Designing a minibinder against a Pseudanabaena anti-sigma-factor antagonist

The chemical problem at this site was a mixed surface: leucines, isoleucines and aromatic rings lay among lysines, an arginine and small polar residues. Covering greasy side chains is favorable, but taking water from a polar group costs energy unless it gets another partner. The target was the anti-sigma-factor antagonist from Pseudanabaena sp. PCC 7367, and the binder was a 63-residue minibinder with two helices and an N-terminal loop. Every structure and outcome here was computed, and no affinity was measured.

Target sequence: MIGVKDATACPVVKMIKPNGRIDRSNYKDIYRQAIAVIETAQPSLNEQADFILVDMQDVRLIDSCGLGTLIALLKAARINGKQLALCSIRPNVKMLLGLTSAFKVFNVFPSDRHFWVDLERFTSDACPLATVAA

Starting binder: MFKDFSILTDEEEKAVYEFLIYNFAKDIRKLRKKARSGEDKDFVRYLENFLSGLVEIYDKKFN

Predicted structure:
Amino acid sequence: MIGVKDATACPVVKMIKPNGRIDRSNYKDIYRQAIAVIETAQPSLNEQADFILVDMQDVRLIDSCGLGTLIALLKAARINGKQLALCSIRPNVKMLLGLTSAFKVFNVFPSDRHFWVDLERFTSDACPLATVAA
Amino acid sequence: MFKDFSILTDEEEKAVYEFLIYNFAKDIRKLRKKARSGEDKDFVRYLENFLSGLVEIYDKKFN
Repeated sequence: MIGVKDATACPVVKMIKPNGRIDRSNYKDIYRQAIAVIETAQPSLNEQADFILVDMQDVRLIDSCGLGTLIALLKAARINGKQLALCSIRPNVKMLLGLTSAFKVFNVFPSDRHFWVDLERFTSDACPLATVAA
Repeated sequence: MFKDFSILTDEEEKAVYEFLIYNFAKDIRKLRKKARSGEDKDFVRYLENFLSGLVEIYDKKFN
């Protein structure tokens, strides 16, 4: 397989993909699963922070417990030297997050592809993921 | 864009909650003024319940 990535030049990204809802009924389980990912991912030794990408594509419902969980994950990520990003937020959840001004607190992208493109542009001098082996 | 590597302290977490609560309450007030249909009023009530839940979480975490 071609394209072995130079790990010293690229930030590490771990994805979390909650399904259905993030609300009072399941937020503790979502937090527990996400924190396991956040705490086991090693930070990059370069100047780039590692990232936790929460793919919200399958999240149809969020309540105040769910928003509180996202805030707790943001805190946990930063304690572990990582940045948290959200992507693919559905329109109804997006409206709710907009009303809280949560977009000023969270790094939000329209899709995971937009996240990767933006990350690549930000780090373009250091790590073009597809071309590092060339 | 992805530049903030600082640790989020308990004080900063509290400030995040206060920021979100303040802005949410402000936007709910605007929507309440515009709400005419039963559907609009139901949505405002949903948002008010959401805000109340957020305040309750805030109070439990920070008193």

Each trial mutated the running best, initially the starting binder, and was compared with it. All mutations were in the binder.

1. Where p.Ser6Glu, p.Tyr17Phe, p.Phe24Gln and p.Phe50Asn were made together, predicted affinity fell steeply. The variant could not be placed reliably on the target. Beforehand, binder Phe24 had covered target Leu96, Leu99 and Thr100, and binder Phe50 had covered target Asp63, Ser64, Leu67 and Leu96. Replacing both rings with polar amides plausibly stripped away hydrophobic packing, though no single mutation could be blamed.

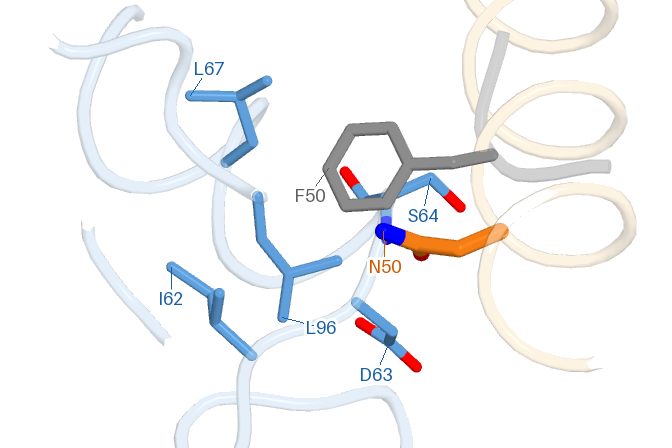
Binder p.Phe50Asn beside target Ile62, Asp63, Ser64, Leu67 and Leu96, with the old side chain gray, the new one orange and target residues blue. Here and below, any dashes link polar atoms that lie close in one sampled model; a bond that most other predictions lack is treated as absent in the text.

2. By the model's reckoning, the variant with p.Phe2Leu, p.Phe19Ala, p.Phe24Asn and p.Leu31Glu was a weaker binder than the running best. Its position on the target was also uncertain. Binder Phe2 had sat against target Phe51, Asn107, Phe109 and Phe115, while binder Phe24 and Leu31 had both touched target Leu99. An amide and a carboxylate beside that leucine may have hurt, but their effects were inseparable from the others.

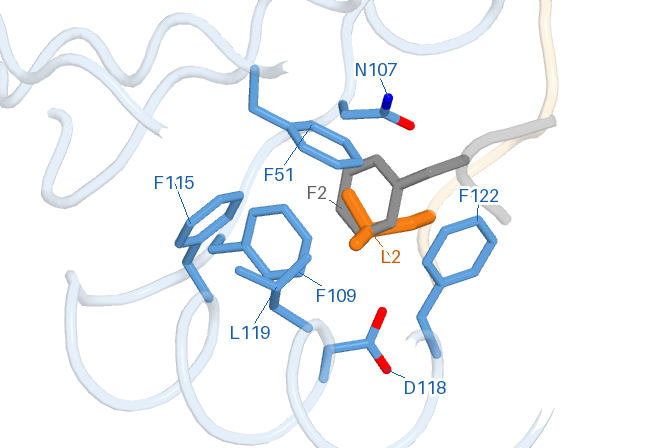
Binder p.Phe2Leu with target Phe51, Phe109, Phe115 and nearby residues.

3. For p.Tyr17Trp, the predicted outcome was a large gain of affinity. On the binder's first helix, tyrosine had touched target Ile71; tryptophan kept that contact and reached target Gly68. Glycine has no side chain, so it probably left room for the broader indole to lie against the target helix. Backbone hydrogen bonds from binder Phe50 and Leu54 to target Ser64 also appeared, although binder Phe24 left target Leu96. This became the running best.

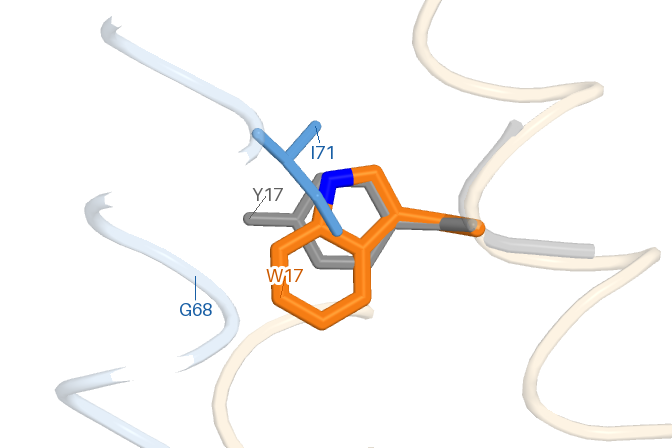
Binder p.Tyr17Trp with target Gly68 and Ile71.

4. With p.Phe24Leu, modelled affinity climbed. Leucine, further along the first helix, touched target Leu99 and Thr100 just as phenylalanine had. The differences lay elsewhere: binder Val16, Asn23 and Phe43 gained packing against target Ile71, Thr100 and Leu99, respectively. A smaller hydrophobe may have let its neighbors settle closer. Leu24 was carried forward.

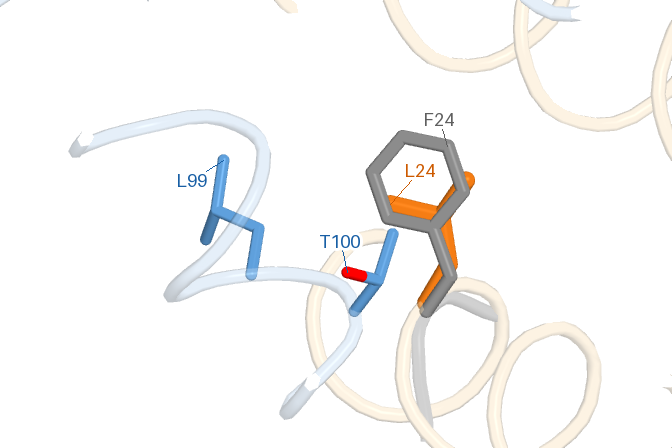
Binder p.Phe24Leu with target Leu99 and Thr100.

5. The model made the p.Met1Asp variant about as good a binder as the running best. The terminal methionine had only grazed target Asp118, and aspartate found no lasting partner. Binder Lys3 lost its hydrogen bond to the backbone of target Phe103 without evident cost. The terminus seemed to contribute little, and Met1 stayed.

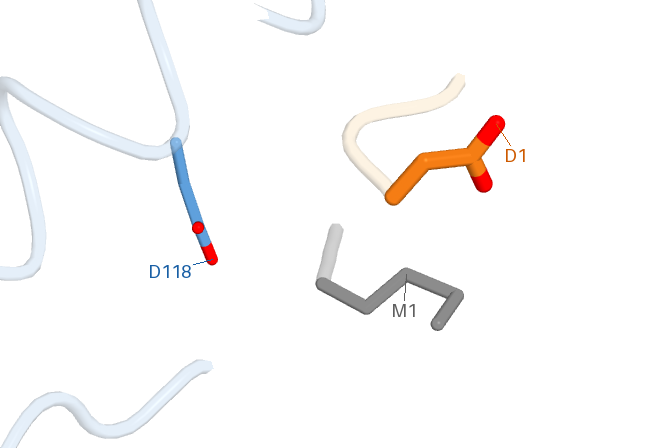
Binder p.Met1Asp with target Asp118.

6. For p.Leu24Asn, the prediction was a large loss of affinity. Asparagine still touched target Thr100 but let go of Leu99, and binder Val16, Asn23 and Leu54 lost packing too. Since asparagine is fairly close to leucine in size, polarity was the likely problem: an amide makes a poor cover for a hydrocarbon side chain.

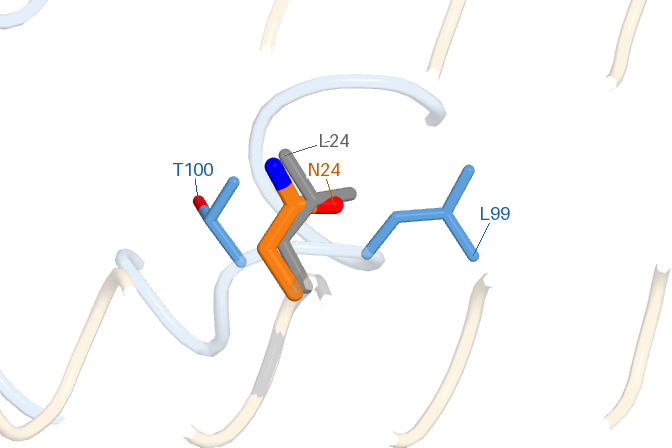
Binder p.Leu24Asn with target Leu99 and Thr100.

7. Where p.Glu13Asp, p.Leu20Val, p.Leu54Glu and p.Glu56Val were combined, computed affinity dropped sharply. No dependable bound arrangement emerged. Binder Glu13 had formed a salt bridge with target Lys75, and binder Leu20 had packed against target Ile71, Thr100 and Ala102; both were shortened. Binder Leu54, previously against target Ser64 and Leu67, became charged. Any of these could have mattered, whereas binder Glu56 had hardly met the target.

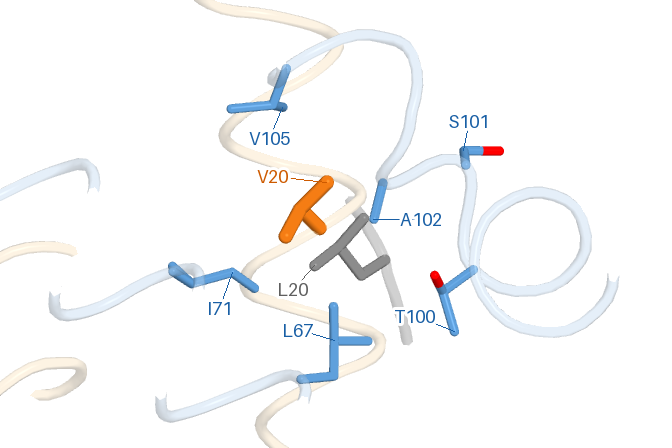
Binder p.Leu20Val with target Ile71, Thr100, Ala102 and surrounding residues.

8. As modelled, the variant with p.Phe2Met, p.Lys3Gln, p.Trp17Tyr and p.Ile57Leu bound more weakly than the running best. The binder's loop lost its hold at both mutated positions, including the hydrogen bonds from Lys3 to the backbone of target Phe103 and Phe106. Binder Tyr17 no longer reached target Gly68, and binder Leu57 kept target Ser64 but lost Cys65. Undoing the tryptophan probably contributed, given trial 3, but need not have been the whole cause.

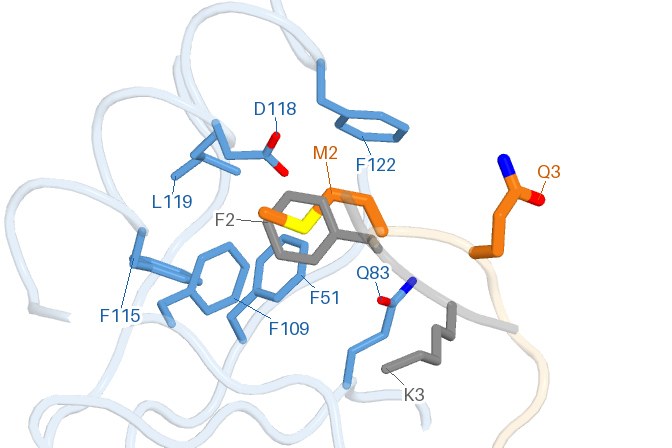
Binder p.Phe2Met and p.Lys3Gln with target Phe51, Gln83, Phe109, Phe115 and their neighbors.

9. For p.Ser52Asp, the predicted outcome was essentially no change in affinity. Neither residue, on the binder's second helix, made sustained contact with the target, so the new charge presumably remained in water. A few contacts shifted elsewhere without a net benefit, and Ser52 stayed.

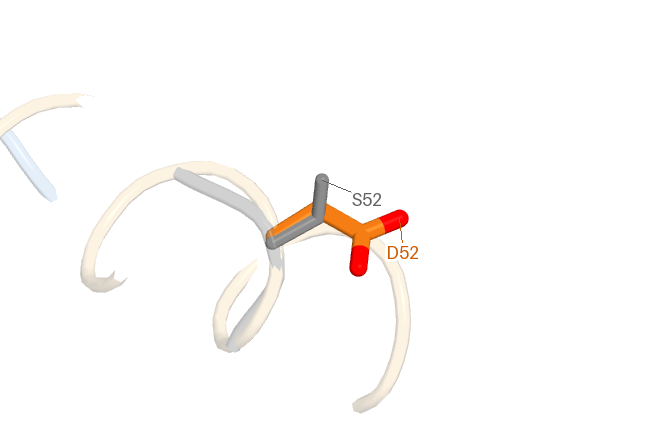
Binder p.Ser52Asp, with no target residue near enough to draw.

10. With p.Leu24Tyr, predicted affinity fell a long way. Tyrosine hydrogen-bonded to the backbone of target Leu96 but gave up the packing against Leu99 and Thr100. Binder Lys3 also lost its bonds to target Phe103 and Phe106. Phenylalanine had been workable here, so the added hydroxyl, through its length or its need for a partner, probably forced a poorer fit. The new hydrogen bond did not compensate.

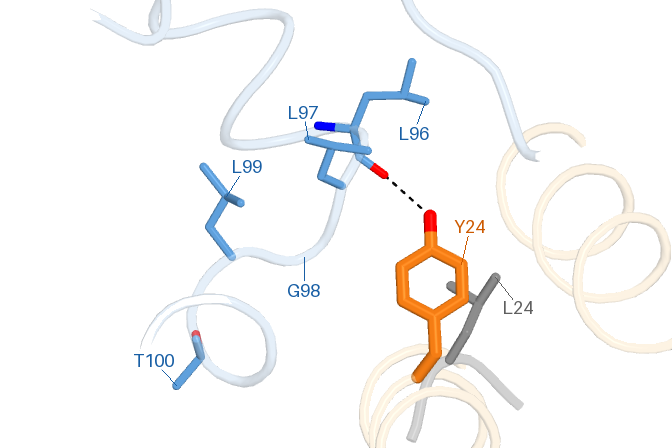
Binder p.Leu24Tyr with target Leu96 through Thr100.

11. By the model's estimate, the p.Phe50Leu variant was a much weaker binder than the running best. On the second helix, leucine retained target Asp63, Ser64 and Leu96, but lost Leu67 and the backbone hydrogen bond to Ser64. Binder Leu24 also slipped off target Leu99. The same substitution had helped at position 24, yet this spot apparently needed the ring's reach as well as its hydrophobicity.

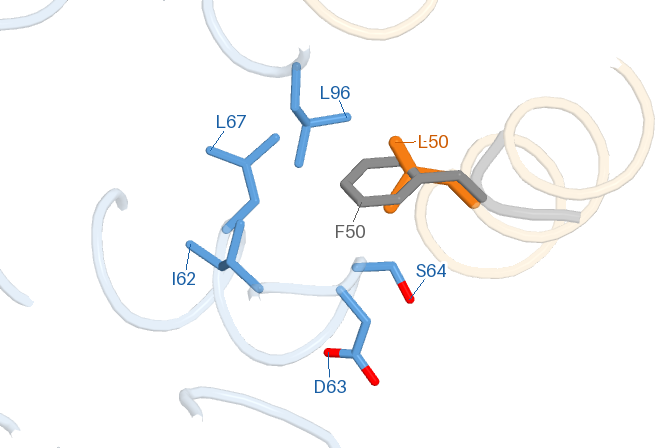
Binder p.Phe50Leu with target Ile62, Asp63, Ser64, Leu67 and Leu96.

12. For p.Lys3Ile, the model predicted a severe loss of affinity. Lysine had hydrogen-bonded to the backbone of target Phe103 and Phe106, and used its own backbone to bond to target Asn107. Isoleucine, which has no side-chain donor, merely brushed target Gln83. Binder Ile7 lost target Leu74 and Lys75, and binder Leu8 lost target Ile79, suggesting that the lysine had anchored the whole loop.

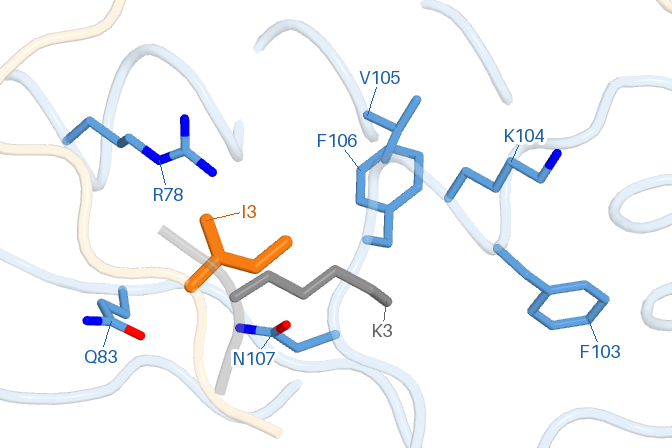
Binder p.Lys3Ile with target Arg78, Gln83 and Phe103 through Asn107.

13. Where p.Met1Asp, p.Phe19Pro, p.Asn23His and p.Asp27Asn were made together, predicted affinity rose. Binder Asn27 kept its packing on target Leu99 and added a hydrogen bond to that residue's backbone; an amide can donate to a carbonyl, which a charged aspartate cannot. Binder His23 touched target Thr100 and Ser101 as asparagine had, and binder Asp1 remained peripheral. Proline gave up the contacts of binder Phe19 with target Ser101, Lys104 and Val105, while binder Lys3 gained a backbone bond to target Arg78. The new amide was a plausible contributor, but was never tested alone. All four mutations entered the running best.

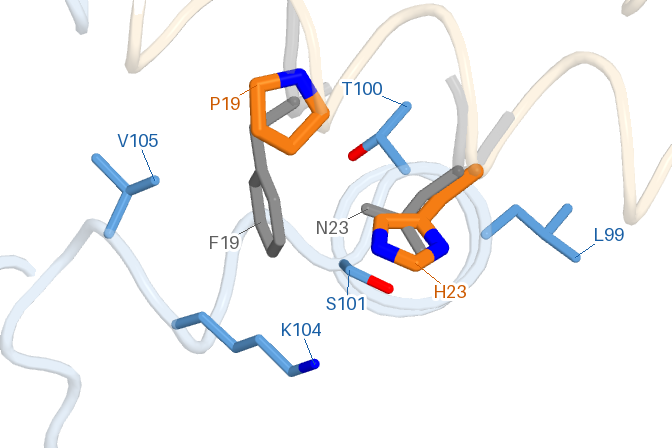
Binder p.Asn23His and p.Phe19Pro with target Leu99, Thr100, Ser101, Lys104 and Val105.

14. In the model, the variant with p.Leu20Phe, p.Leu31Val, p.Tyr46Trp and p.Leu54Asn was a far weaker binder than the running best. It had no trustworthy docked position, leaving the cause open. Larger rings could have crowded target Ile71 at binder position 20, or disrupted the bond from binder Tyr46 to the backbone of target Ile62. Valine and asparagine could have left target Leu99 and Leu67 less well covered.

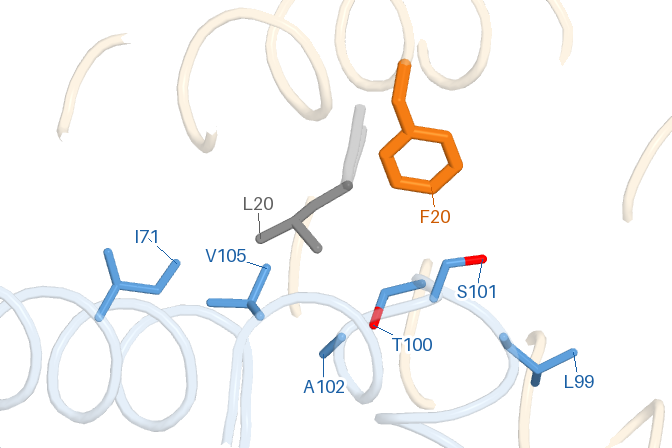
Binder p.Leu20Phe, overlaid on the earlier design's pose, with target Ile71, Leu99 through Ala102, and Val105.

15. For p.Phe2Met, the predicted outcome was little change in affinity. Methionine touched the same target residues as phenylalanine: Phe51, Gln83, Asn107, Phe109 and Phe115. A flexible hydrophobe apparently suited this aromatic patch as well as a ring did. Its detachment in trial 8 may therefore have reflected the accompanying loss of binder Lys3, although the background also differed. Phe2 stayed.

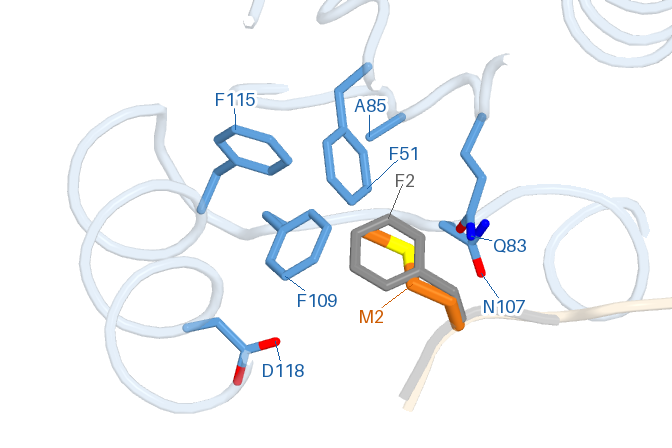
Binder p.Phe2Met with target Phe51, Gln83, Asn107, Phe109, Phe115 and nearby residues.

16. With p.Val16Met, modelled affinity declined. On the first helix, valine had touched only target Val105, and methionine added Ile71 and Leu74. However, binder Phe2 lost target Asn107, and binder Lys3 lost hydrogen bonds to target Arg78 and Phe103. The longer side chain may have won local packing by nudging the loop out of place.

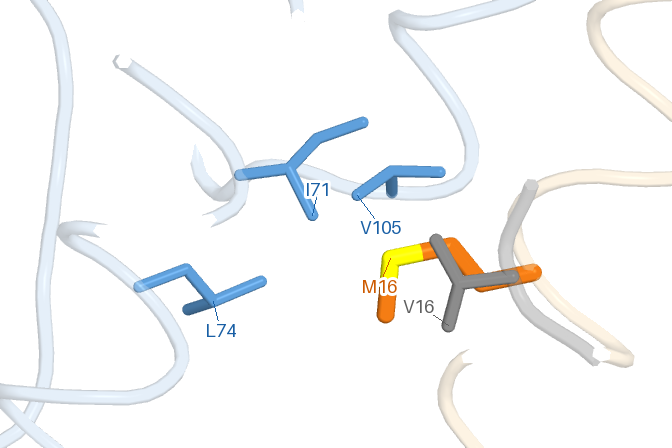
Binder p.Val16Met with target Ile71, Leu74 and Val105.

17. By the model's reckoning, the variant with p.Val16Met, p.Leu24Ile, p.Phe43Tyr and p.Leu47Phe bound far more weakly than the running best. Binder Ile24 and Tyr43 both lost packing against target Leu99, although binder Phe47 kept it and added target Met95 and Leu96. Met16 had been unfavorable alone, and the binder's loop shifted again. Disturbed packing around target Leu99 may have deepened the loss, but the individual shares were unknown.

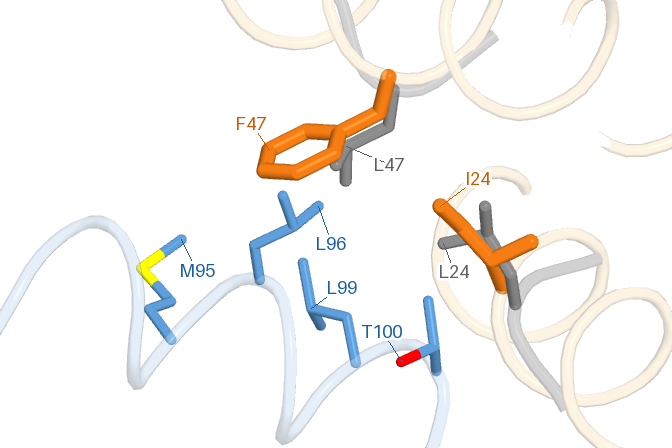
Binder p.Leu24Ile and p.Leu47Phe with target Met95, Leu96, Leu99 and Thr100.

18. For p.His23Ser, predicted affinity was about unchanged. Histidine had packed against target Thr100 and Ser101. Serine kept the Thr100 contact and hydrogen-bonded to target Ser101 and the backbone of Leu99. Those bonds perhaps only offset the smaller contact surface and the water they displaced. His23 stayed.

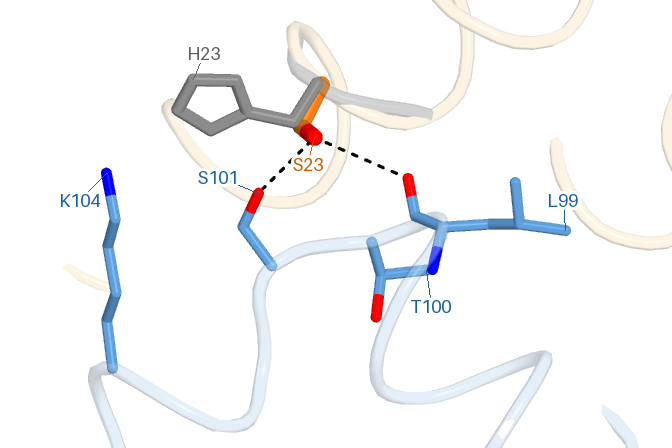
Binder p.His23Ser with target Leu99, Thr100, Ser101 and Lys104.

The best design overall came from trial 13 and carried p.Met1Asp, p.Tyr17Trp, p.Phe19Pro, p.Asn23His, p.Phe24Leu and p.Asp27Asn. It was predicted to bind far better than the starting binder, with a confidently modelled interface.

Final binder: DFKDFSILTDEEEKAVWEPLIYHLAKNIRKLRKKARSGEDKDFVRYLENFLSGLVEIYDKKFN

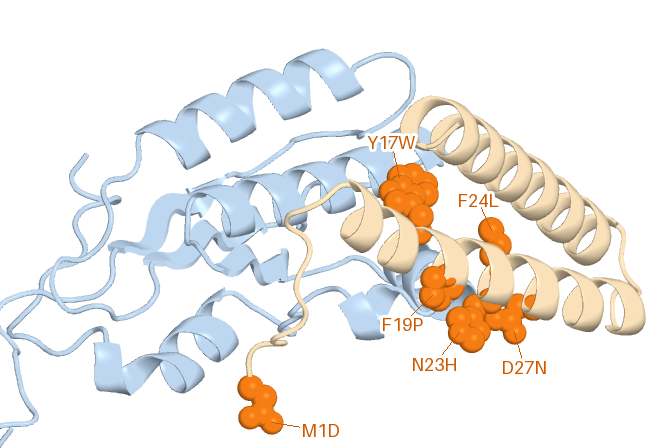
The whole final complex, with the target pale blue, the binder pale orange and side chains that differ from the start as orange spheres.

The predictions favored hydrophobes sized to each spot, together with a polar anchor in the loop. The clearest preferences in the binder were Trp17 over target Gly68 and Ile71, Leu24 against target Leu99 and Thr100, Phe50 reaching target Leu67, and Lys3 donating hydrogen bonds to the target backbone. Binder position 16 did better with compact valine, and position 2 accepted phenylalanine or methionine. Binder Leu20, Leu31, Phe43, Tyr46, Leu47 and Leu54 supplied further packing, Asn27 bonded to the backbone of target Leu99, and Asp10 and Glu13 paired with target Lys75, though none was tested alone. Binder positions 1, 23 and 52 tolerated the replacements tried.

The predictions argued against asparagine or tyrosine at binder position 24, shrinking Phe50, lengthening Val16, and trading Lys3 for a hydrophobe. They favored keeping target Leu99 covered and the binder's loop seated over adding a contact or hydrogen bond at the expense of either.